The binder covers a surface of helices, strands and loops on a BLUF domain-containing protein from Gammaproteobacteria. Aromatic and aliphatic side chains lie there among polar groups and exposed backbone. The binder is a nanobody, with binding loops CDR1, CDR2 and CDR3, numbered sequentially rather than by an antibody scheme.

Target: MPTPASEKQFGNSSEILISKTYLSRAVRPFIEEDLESLLVNCRENNAKVNVTGALLHHNDYFMQLLEGTSVEVEAVYARIAADPRHEVMSILFEDEISARFFPDWSMGYRAANMIPSKALNQVYESAKFDSKRFPINDFLMMFSDDK

Starting nanobody: QVQLQESGGGLVQAGGSLRLSCAASGSISRILLMGWYRQAPGKEREFVAGIINNGNTNYADSVKGRFTISRDNAKNTVYLQMNSLKPEDTAVYYCAVFRIEPLSPKPEYFSIKNYWGQGTQVTVSS

This is the structural model for those sequences.
Amino acid sequence: MPTPASEKQFGNSSEILISKTYLSRAVRPFIEEDLESLLVNCRENNAKVNVTGALLHHNDYFMQLLEGTSVEVEAVYARIAADPRHEVMSILFEDEISARFFPDWSMGYRAANMIPSKALNQVYESAKFDSKRFPINDFLMMFSDDK
Amino acid sequence: QVQLQESGGGLVQAGGSLRLSCAASGSISRILLMGWYRQAPGKEREFVAGIINNGNTNYADSVKGRFTISRDNAKNTVYLQMNSLKPEDTAVYYCAVFRIEPLSPKPEYFSIKNYWGQGTQVTVSS
């Protein structure tokens, strides 16, 4: 008998986990309704294919981290990158990982309106010089509640 | 929630080595990153080295090749092996932990909270 039509194997195969982190810029400012719709859609689509991650949002910039198998992460990324409401600026990190960064979350969300655009540009420029190492520590400090 | 206990600082001659340790206890779930920052007199606190929960490490350019960060997950302890120390490495070294804090009632919205140790002095004499 074939397996049930929707059976999927999650997290228990020999498949390699990857993480893909990218920076994008909104074509025009998102209104609150657009953002809410984006988050709902991302969470539904990610959950279907065991993709986890987070969306960090500063003014017109989005930084998104996706985790999962290579096939599923690339499919999710391709759909998101094709959204005409934003333009991908850079791939900041794309490599194998040994464990998920956000294992409990189809799409976590954090906004930080106090991050200056200059600081975000410095994160981008750092990633260009060391494309295999995303400066996650400096980045997380910018989104931290404690100073 | 998260308590950090640092050890391993001290006085060492240039070219020498030190190993810093930082043990995390308390609410240790959802730790994204453990790492080290330092602050020399009259300077801003700067990043030194970090290790994230997926195993990736990052280093400041000034310490690459000389410092190695590692983690013992069973002990929730991060280590900083500092080799080929220079007088410029003199600073107070702080352990830092970044933890995801889900927001109530919308837990998919999160904040990131830092926890800092009290610091340990490293002094490198010429």

Every structure and binding effect described here is computed, not measured. Each candidate adds mutations to the parent, the best design so far. Mutated residues always belong to the binder.

## Candidate 1

Do Asn53→Gln, Asn58→His, Phe98→Tyr and Ile112→Asn reduce the binder's hold?

Prediction: Yes, greatly, and no reliable pose emerges. In the parent, Phe98 in CDR3 rests on target Leu140 and Met141, and Ile112 on target Ser144. Adding polarity at these positions may be costly, though the CDR2 mutations could also contribute.

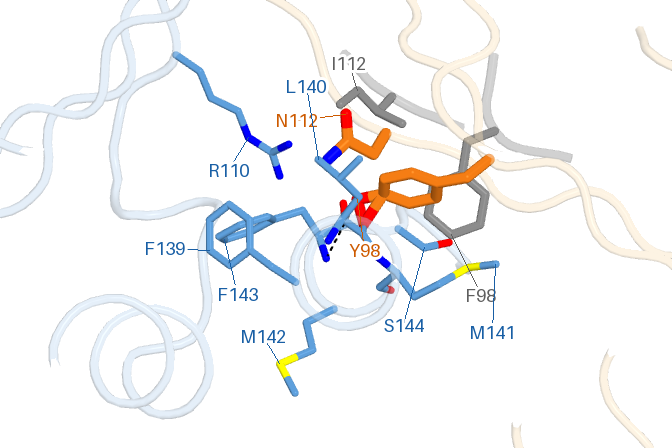
Phe98→Tyr and Ile112→Asn near target Leu140, Met141 and Ser144, with old side chains gray, new ones orange and target residues blue. Dashes in these pictures mark polar contacts in a single prediction; the discussion ignores those that don't recur across predictions.

## Candidate 2

Is complex formation favoured or disfavoured by Phe110→Tyr and Ile112→Tyr?

Prediction: Strongly disfavoured, with no dependable placement. The parent's Phe110, in CDR3, nestles among target Ala54, Leu56, Phe102, Trp105 and the 108–110 strand. This largely hydrophobic pocket may not accommodate a hydroxyl, but the bulkier Tyr112 is also suspect.

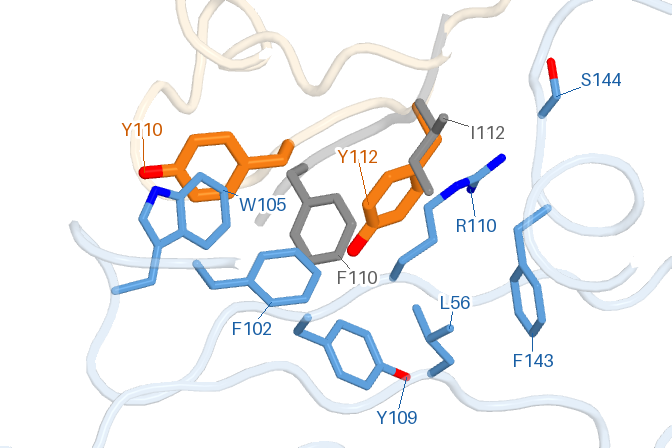
Phe110→Tyr and Ile112→Tyr overlaid on the parent's pose, near target Leu56, Trp105 and Ser144.

## Candidate 3

Is the Leu32→Arg, Leu33→Ile, Gly55→Arg and Phe110→Tyr variant worth pursuing?

Prediction: No, it binds far worse, and its position is uncertain. Besides altering the pocket residue again, it puts a charge in CDR1, where Leu32 touches target Phe101 and Leu140.

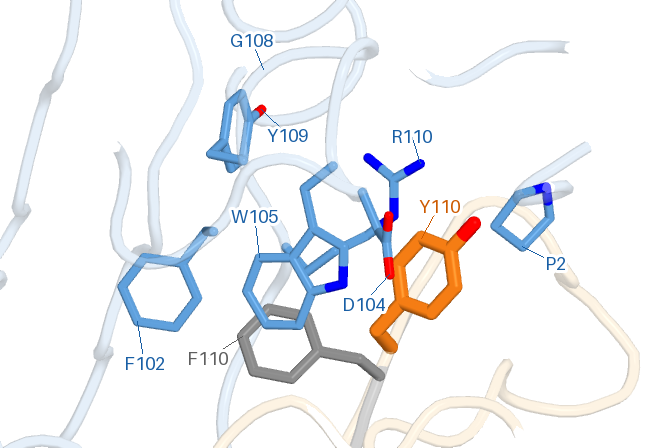
Phe110→Tyr near target Phe102, Trp105 and Tyr109.

## Candidate 4

Do Gly50→Asp and Asn54→Ile loosen the binder's grip?

Prediction: Yes, severely, leaving no trustworthy pose. In the parent's CDR2, Gly50 grazes target Asn137, and Asn54 hydrogen-bonds through its backbone to target Ser98. Aspartate may crowd a spot where glycine has no side chain, but the two effects cannot be separated.

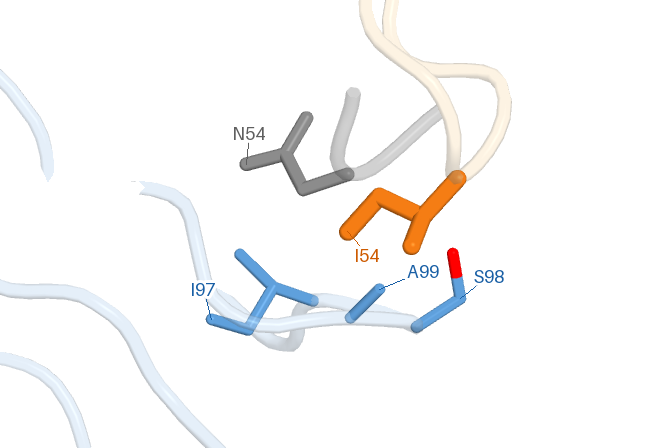
Asn54→Ile overlaid on the parent's pose, beside target Ile97, Ser98 and Ala99.

## Candidate 5

Do Leu33→Phe, Asn53→Ile, Asn56→Asp and Phe98→Tyr favour or disfavour the complex?

Prediction: They disfavour it, and the pose is unresolved. Isoleucine cannot reproduce Asn53's hydrogen bonds to the backbone of target Arg100 and Phe101. Asp56 also introduces a charge where the parent leans on target Phe93. Either might matter.

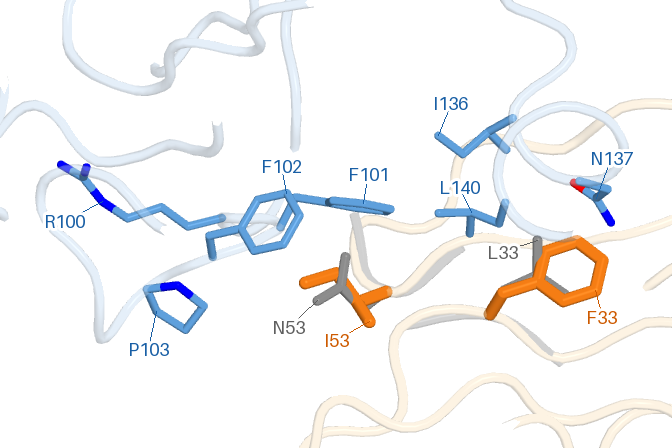
Asn53→Ile and Leu33→Phe overlaid on the parent's pose, near target Arg100, Phe101 and Leu140.

## Candidate 6

Is the Leu32→Arg and Pro102→Ile variant worth taking further?

Prediction: No, it binds worse, without a convincing pose. Arginine seems a poor match for Leu32's greasy partners, target Phe101 and Leu140. Replacing Pro102, which lies against target Trp105, may also loosen CDR3.

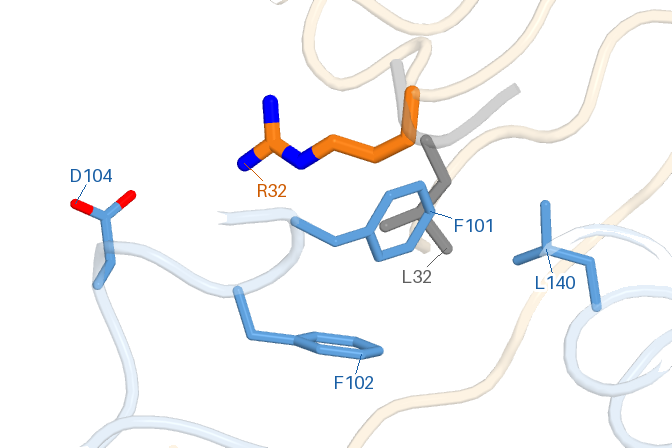
Leu32→Arg near target Phe101 and Leu140.

## Candidate 7

Do Leu32→Phe, Asn53→Asp, Tyr109→Phe and Phe110→Gln weaken the hold?

Prediction: Yes, drastically, and the binder cannot be placed with confidence. Swapping Phe110's ring for a flexible, polar glutamine probably leaves the target pocket poorly filled, although the other mutations also alter contact residues.

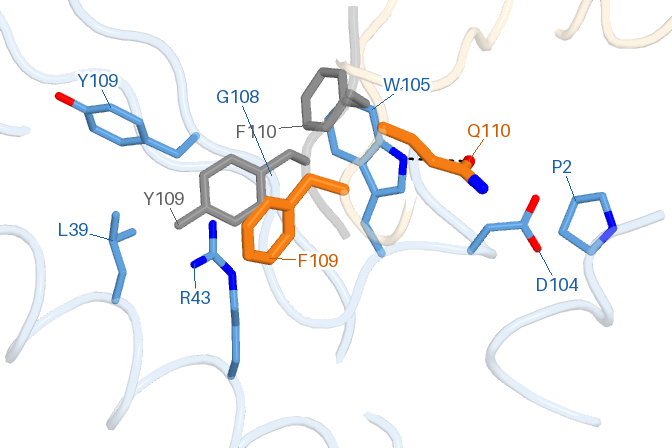
Phe110→Gln and Tyr109→Phe near target Trp105, Gly108 and Tyr109.

## Candidate 8

Is association favoured or disfavoured by Asn58→Met and Phe110→Tyr?

Prediction: Strongly disfavoured, with no settled pose. The parent's Asn58 only brushes target Ile136 and Asn137. Suspicion therefore falls again on Tyr110, though it is never tested alone.

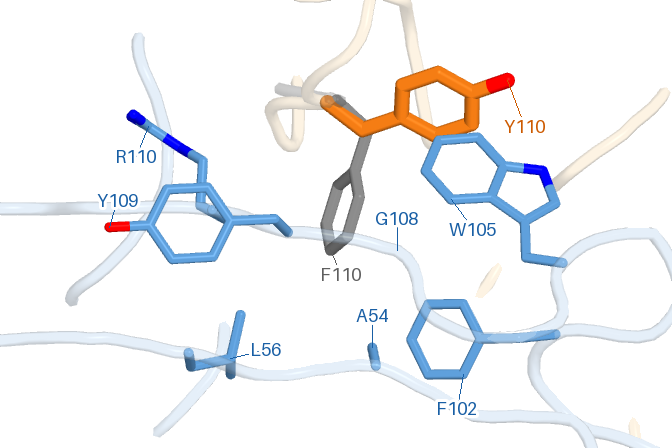
Phe110→Tyr overlaid on the parent's pose, among target Ala54, Leu56, Phe102 and Trp105.

## Candidate 9

Is the Leu33→Tyr and Asn54→Gln variant worth pursuing?

Prediction: Yes, it binds better and becomes the parent. Tyr33 keeps leucine's contacts with target Asn137 and Leu140 and also reaches Ile136. Gln54 trades the backbone bond to target Ser98 for packing against Phe93. The longer reach of either may help.

Elsewhere, binder Asn56 and Glu108 gain hydrogen bonds to the backbone of target Leu92 and Ser106 respectively, while binder Phe110 loses its backbone bond to target Tyr109.

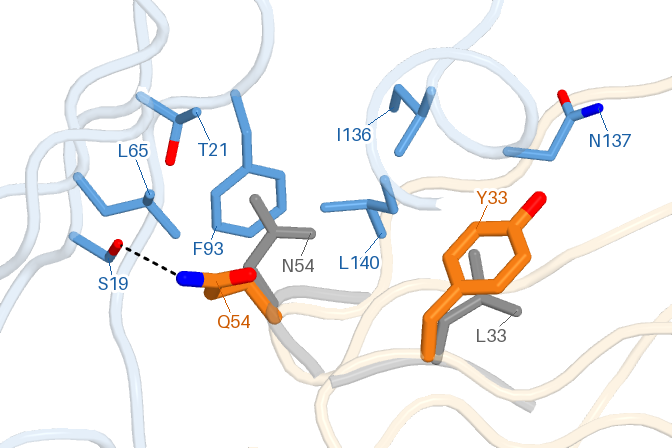
Asn54→Gln and Leu33→Tyr near target Phe93, Ile136 and Leu140, with the parent overlaid on the new pose.

## Candidate 10

Do Asn58→His and Glu108→Ile reduce the binder's hold?

Prediction: Yes, greatly, and no reliable pose remains. In the new parent, Asn58 hydrogen-bonds to target Asn137. Glu108 forms a salt bridge with target Arg43 and hydrogen-bonds to the backbone of Ser106 and Met107. Isoleucine's side chain can make no such bonds, which may explain part of the loss.

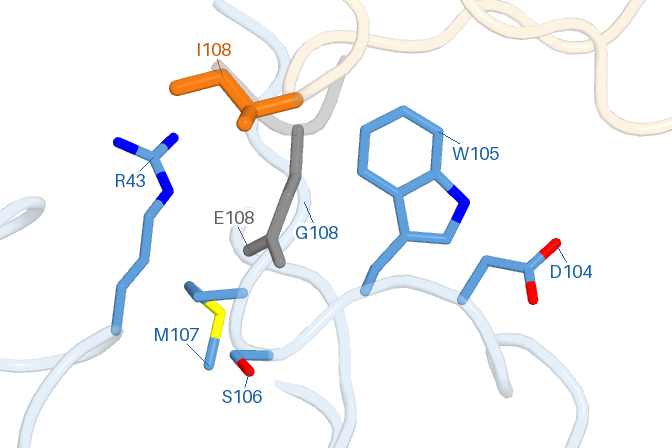
Glu108→Ile near target Arg43, Ser106 and Met107.

## Candidate 11

Do Arg30→Asp, Gly55→Ser, Phe98→Trp and Ile112→Pro favour or disfavour the complex?

Prediction: They strongly disfavour it, leaving the pose doubtful. Ile112 pairs backbone to backbone with target Asp145, and proline, lacking an amide hydrogen, could disrupt that pairing. Trp98 may also be too large against target Leu140 and Met141.

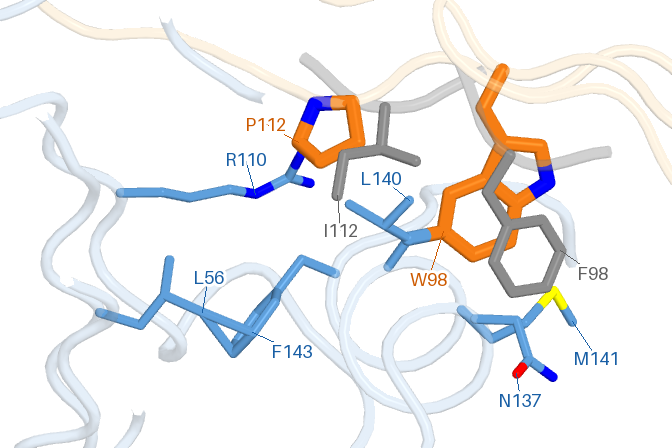
Phe98→Trp and Ile112→Pro near target Leu140, Met141 and Phe143.

## Candidate 12

Is the Tyr33→Gln and Phe110→Arg variant worth following up?

Prediction: No, it binds far worse and finds no credible placement. Both mutations remove rings from largely hydrophobic contacts. Arg110 would also bring positive charge into a pocket bordered by the target's own Arg110.

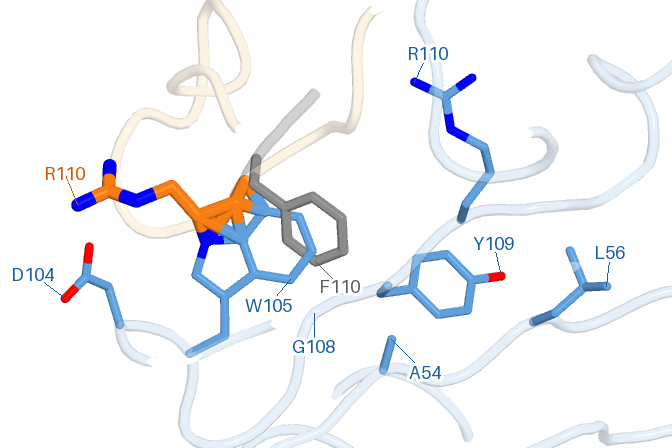
Phe110→Arg near target Leu56, Trp105 and Arg110.

## Candidate 13

Do Arg30→Lys and Leu32→Phe loosen the grip?

Prediction: Yes, severely, with no dependable pose. Arg30 scarcely meets target Phe101, and lysine keeps its charge. The likelier cause is Phe32, whose rigid ring may not fit leucine's place against target Phe101 and Leu140.

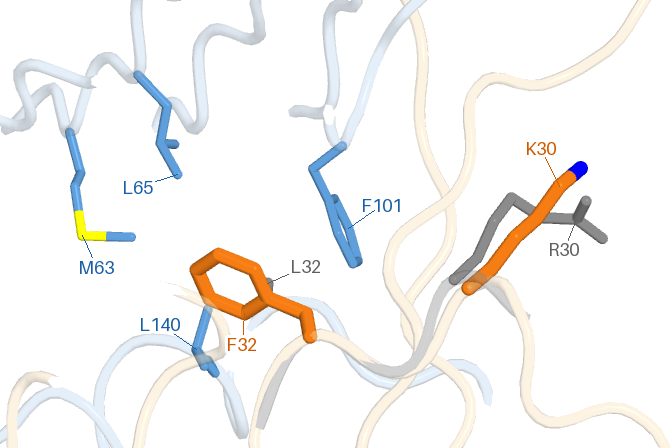
Leu32→Phe and Arg30→Lys overlaid on the parent's pose, near target Phe101 and Leu140.

## Candidate 14

Is complex formation favoured or disfavoured by Arg30→Gly, Glu108→Gln, Tyr109→Glu and Ser111→Arg?

Prediction: Strongly favoured, and this becomes the parent. Gln108 gives up the salt bridge to target Arg43 but keeps the bonds to the target's backbone. It packs against Arg43 and Met107 and adds a hydrogen bond to Ser106, suggesting that hydrogen bonding matters more here than charge.

Arg111 touches target Asp145, as serine does, while positions 30 and 109 remain marginal. These modest changes do not fully explain so large a gain.

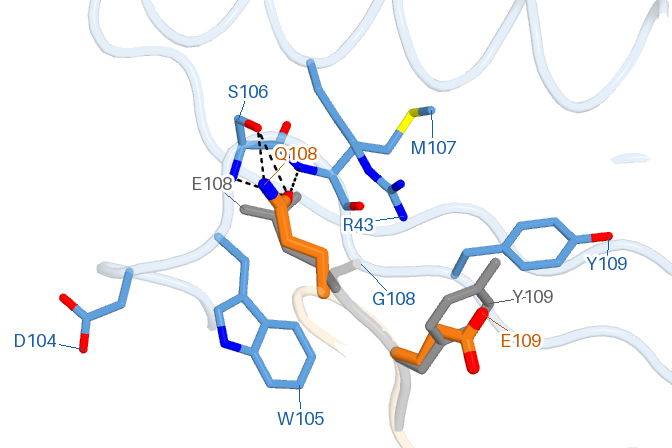
Glu108→Gln and Tyr109→Glu near target Arg43, Ser106, Met107 and Tyr109.

## Candidate 15

Is the Gln54→Phe, Asn56→Trp, Pro105→Arg and Arg111→Asn variant worth pursuing?

Prediction: Yes, it binds better and is the next parent. Where Gln54 only skims target Ser19, Leu65, Phe93 and Ile97, Phe54 packs against them. Trp56 extends asparagine's contact with target Phe93 to Thr21, Leu92 and Ile136. The rings plausibly bury this mostly hydrophobic patch.

Asn111 exchanges contact with target Asp145 for a hydrogen bond to target Arg110, so it may share the credit. Position 105 makes no lasting contact before or after.

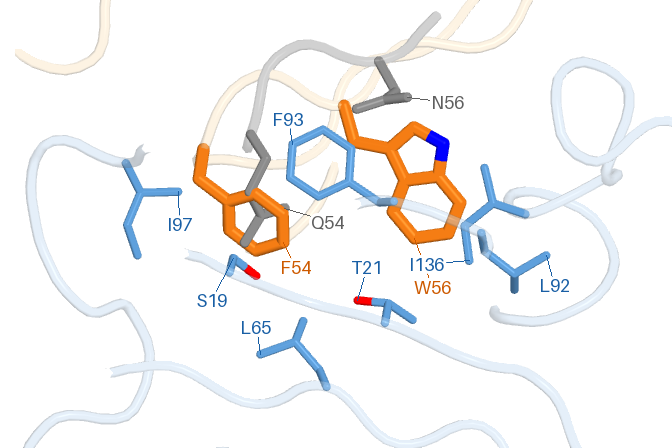
Gln54→Phe and Asn56→Trp near target Leu65, Leu92, Phe93 and Ile97.

## Candidate 16

Do Gln108→Ile, Asn111→Tyr, Ile112→Asn and Asn114→Gln weaken the hold?

Prediction: Yes, drastically, and the pose becomes unreliable. The mutations remove Gln108's hydrogen-bonding side chain, replace Asn111 beside target Arg110, and put a polar residue where Ile112 meets target Phe143. Any of these could unseat CDR3.

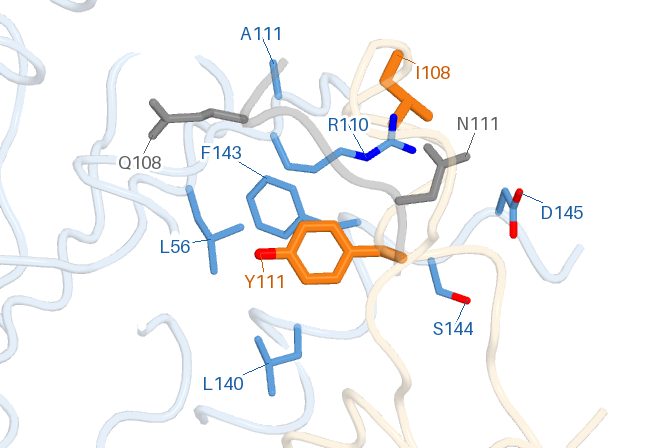
Gln108→Ile and Asn111→Tyr overlaid on the parent's pose, with target Arg110, Phe143 and Asp145.

## Candidate 17

Do Asn53→Leu, Trp56→Tyr, Gln108→Tyr and Phe110→Trp favour or disfavour the complex?

Prediction: They strongly disfavour it. Tyr56 gains a hydrogen bond to the backbone of target Ser131 but leaves Thr21, Leu92 and Phe93. Tyr108 loses the bonds to target Ser106 and Met107. Trp110 occupies the pocket but drops the backbone pairing with target Tyr109. Leu53's added contact with target Leu65 apparently cannot compensate.

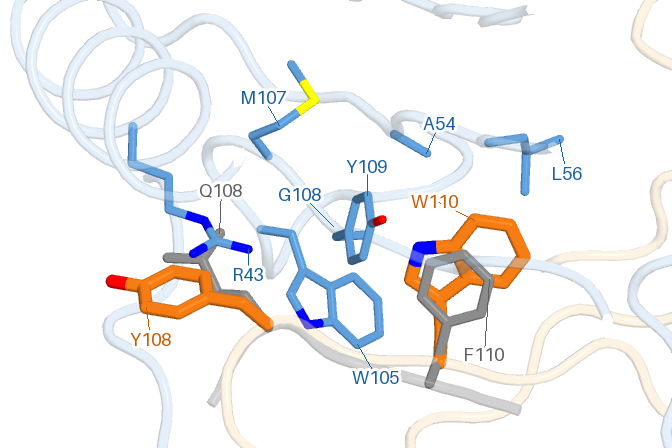
Phe110→Trp and Gln108→Tyr near target Arg43, Leu56, Trp105 and Tyr109.

## Candidate 18

Is the Leu32→Tyr, Phe54→Ile, Trp56→Phe and Asn114→Tyr variant worth taking further?

Prediction: No, it binds far worse, and the pose shifts. Ile54 makes only glancing contact, and Phe56 retains just target Phe93. Tyr32 gains a hydrogen bond to target Asn137, and Tyr114 moves from target Asp146 to Met141 and Ser144. The thinner CDR2 packing may outweigh those new contacts.

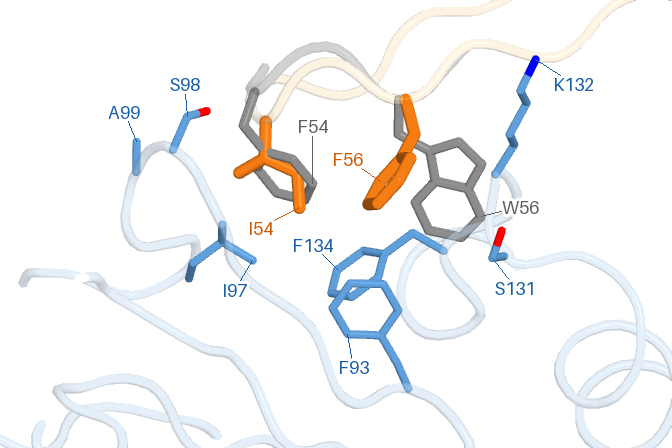
Trp56→Phe and Phe54→Ile near target Phe93, Ile97 and Ser98, with the parent overlaid on the new pose.

## The resulting design

Candidate 15 is the best overall, with a confidently modelled interface and far better predicted binding than the start. It carries Arg30→Gly, Leu33→Tyr, Asn54→Phe, Asn56→Trp, Pro105→Arg, Glu108→Gln, Tyr109→Glu and Ser111→Asn.

Final nanobody: QVQLQESGGGLVQAGGSLRLSCAASGSISGILYMGWYRQAPGKEREFVAGIINFGWTNYADSVKGRFTISRDNAKNTVYLQMNSLKPEDTAVYYCAVFRIEPLSRKPQEFNIKNYWGQGTQVTVSS

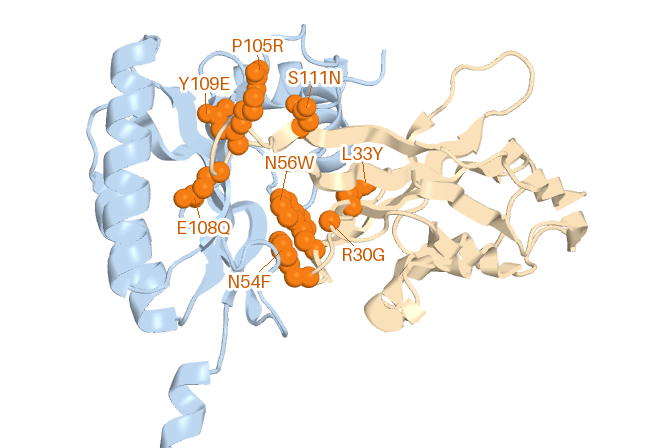
The final complex, with the target pale blue, the binder pale orange and side chains that differ from the start as orange spheres.

## What this target wants

Mutations always come in groups here, so individual preferences are inferences. In CDR3, the predictions favour Phe110 in the target pocket lined by Ala54, Leu56 and Trp105. They favour a hydrogen-bonding glutamine at 108, beside target Arg43 and Ser106. Binder Phe98 and Ile112 supply hydrophobic packing, and positions 108, 110 and 112 pair with the target's backbone.

In CDR2, the predictions favour large aromatics, Phe54 and Trp56, over the patch around target Phe93, with Asn58 bonding to target Asn137. In CDR1, they favour Leu32 against target Phe101 and Leu140, and Tyr33 against target Asn137 and Leu140.

They argue against replacing binder Phe110, Phe98 or Ile112, even with similar residues. They also discourage arginine or an aromatic at 32, isoleucine or tyrosine at 108, and shrinking the CDR2 aromatics.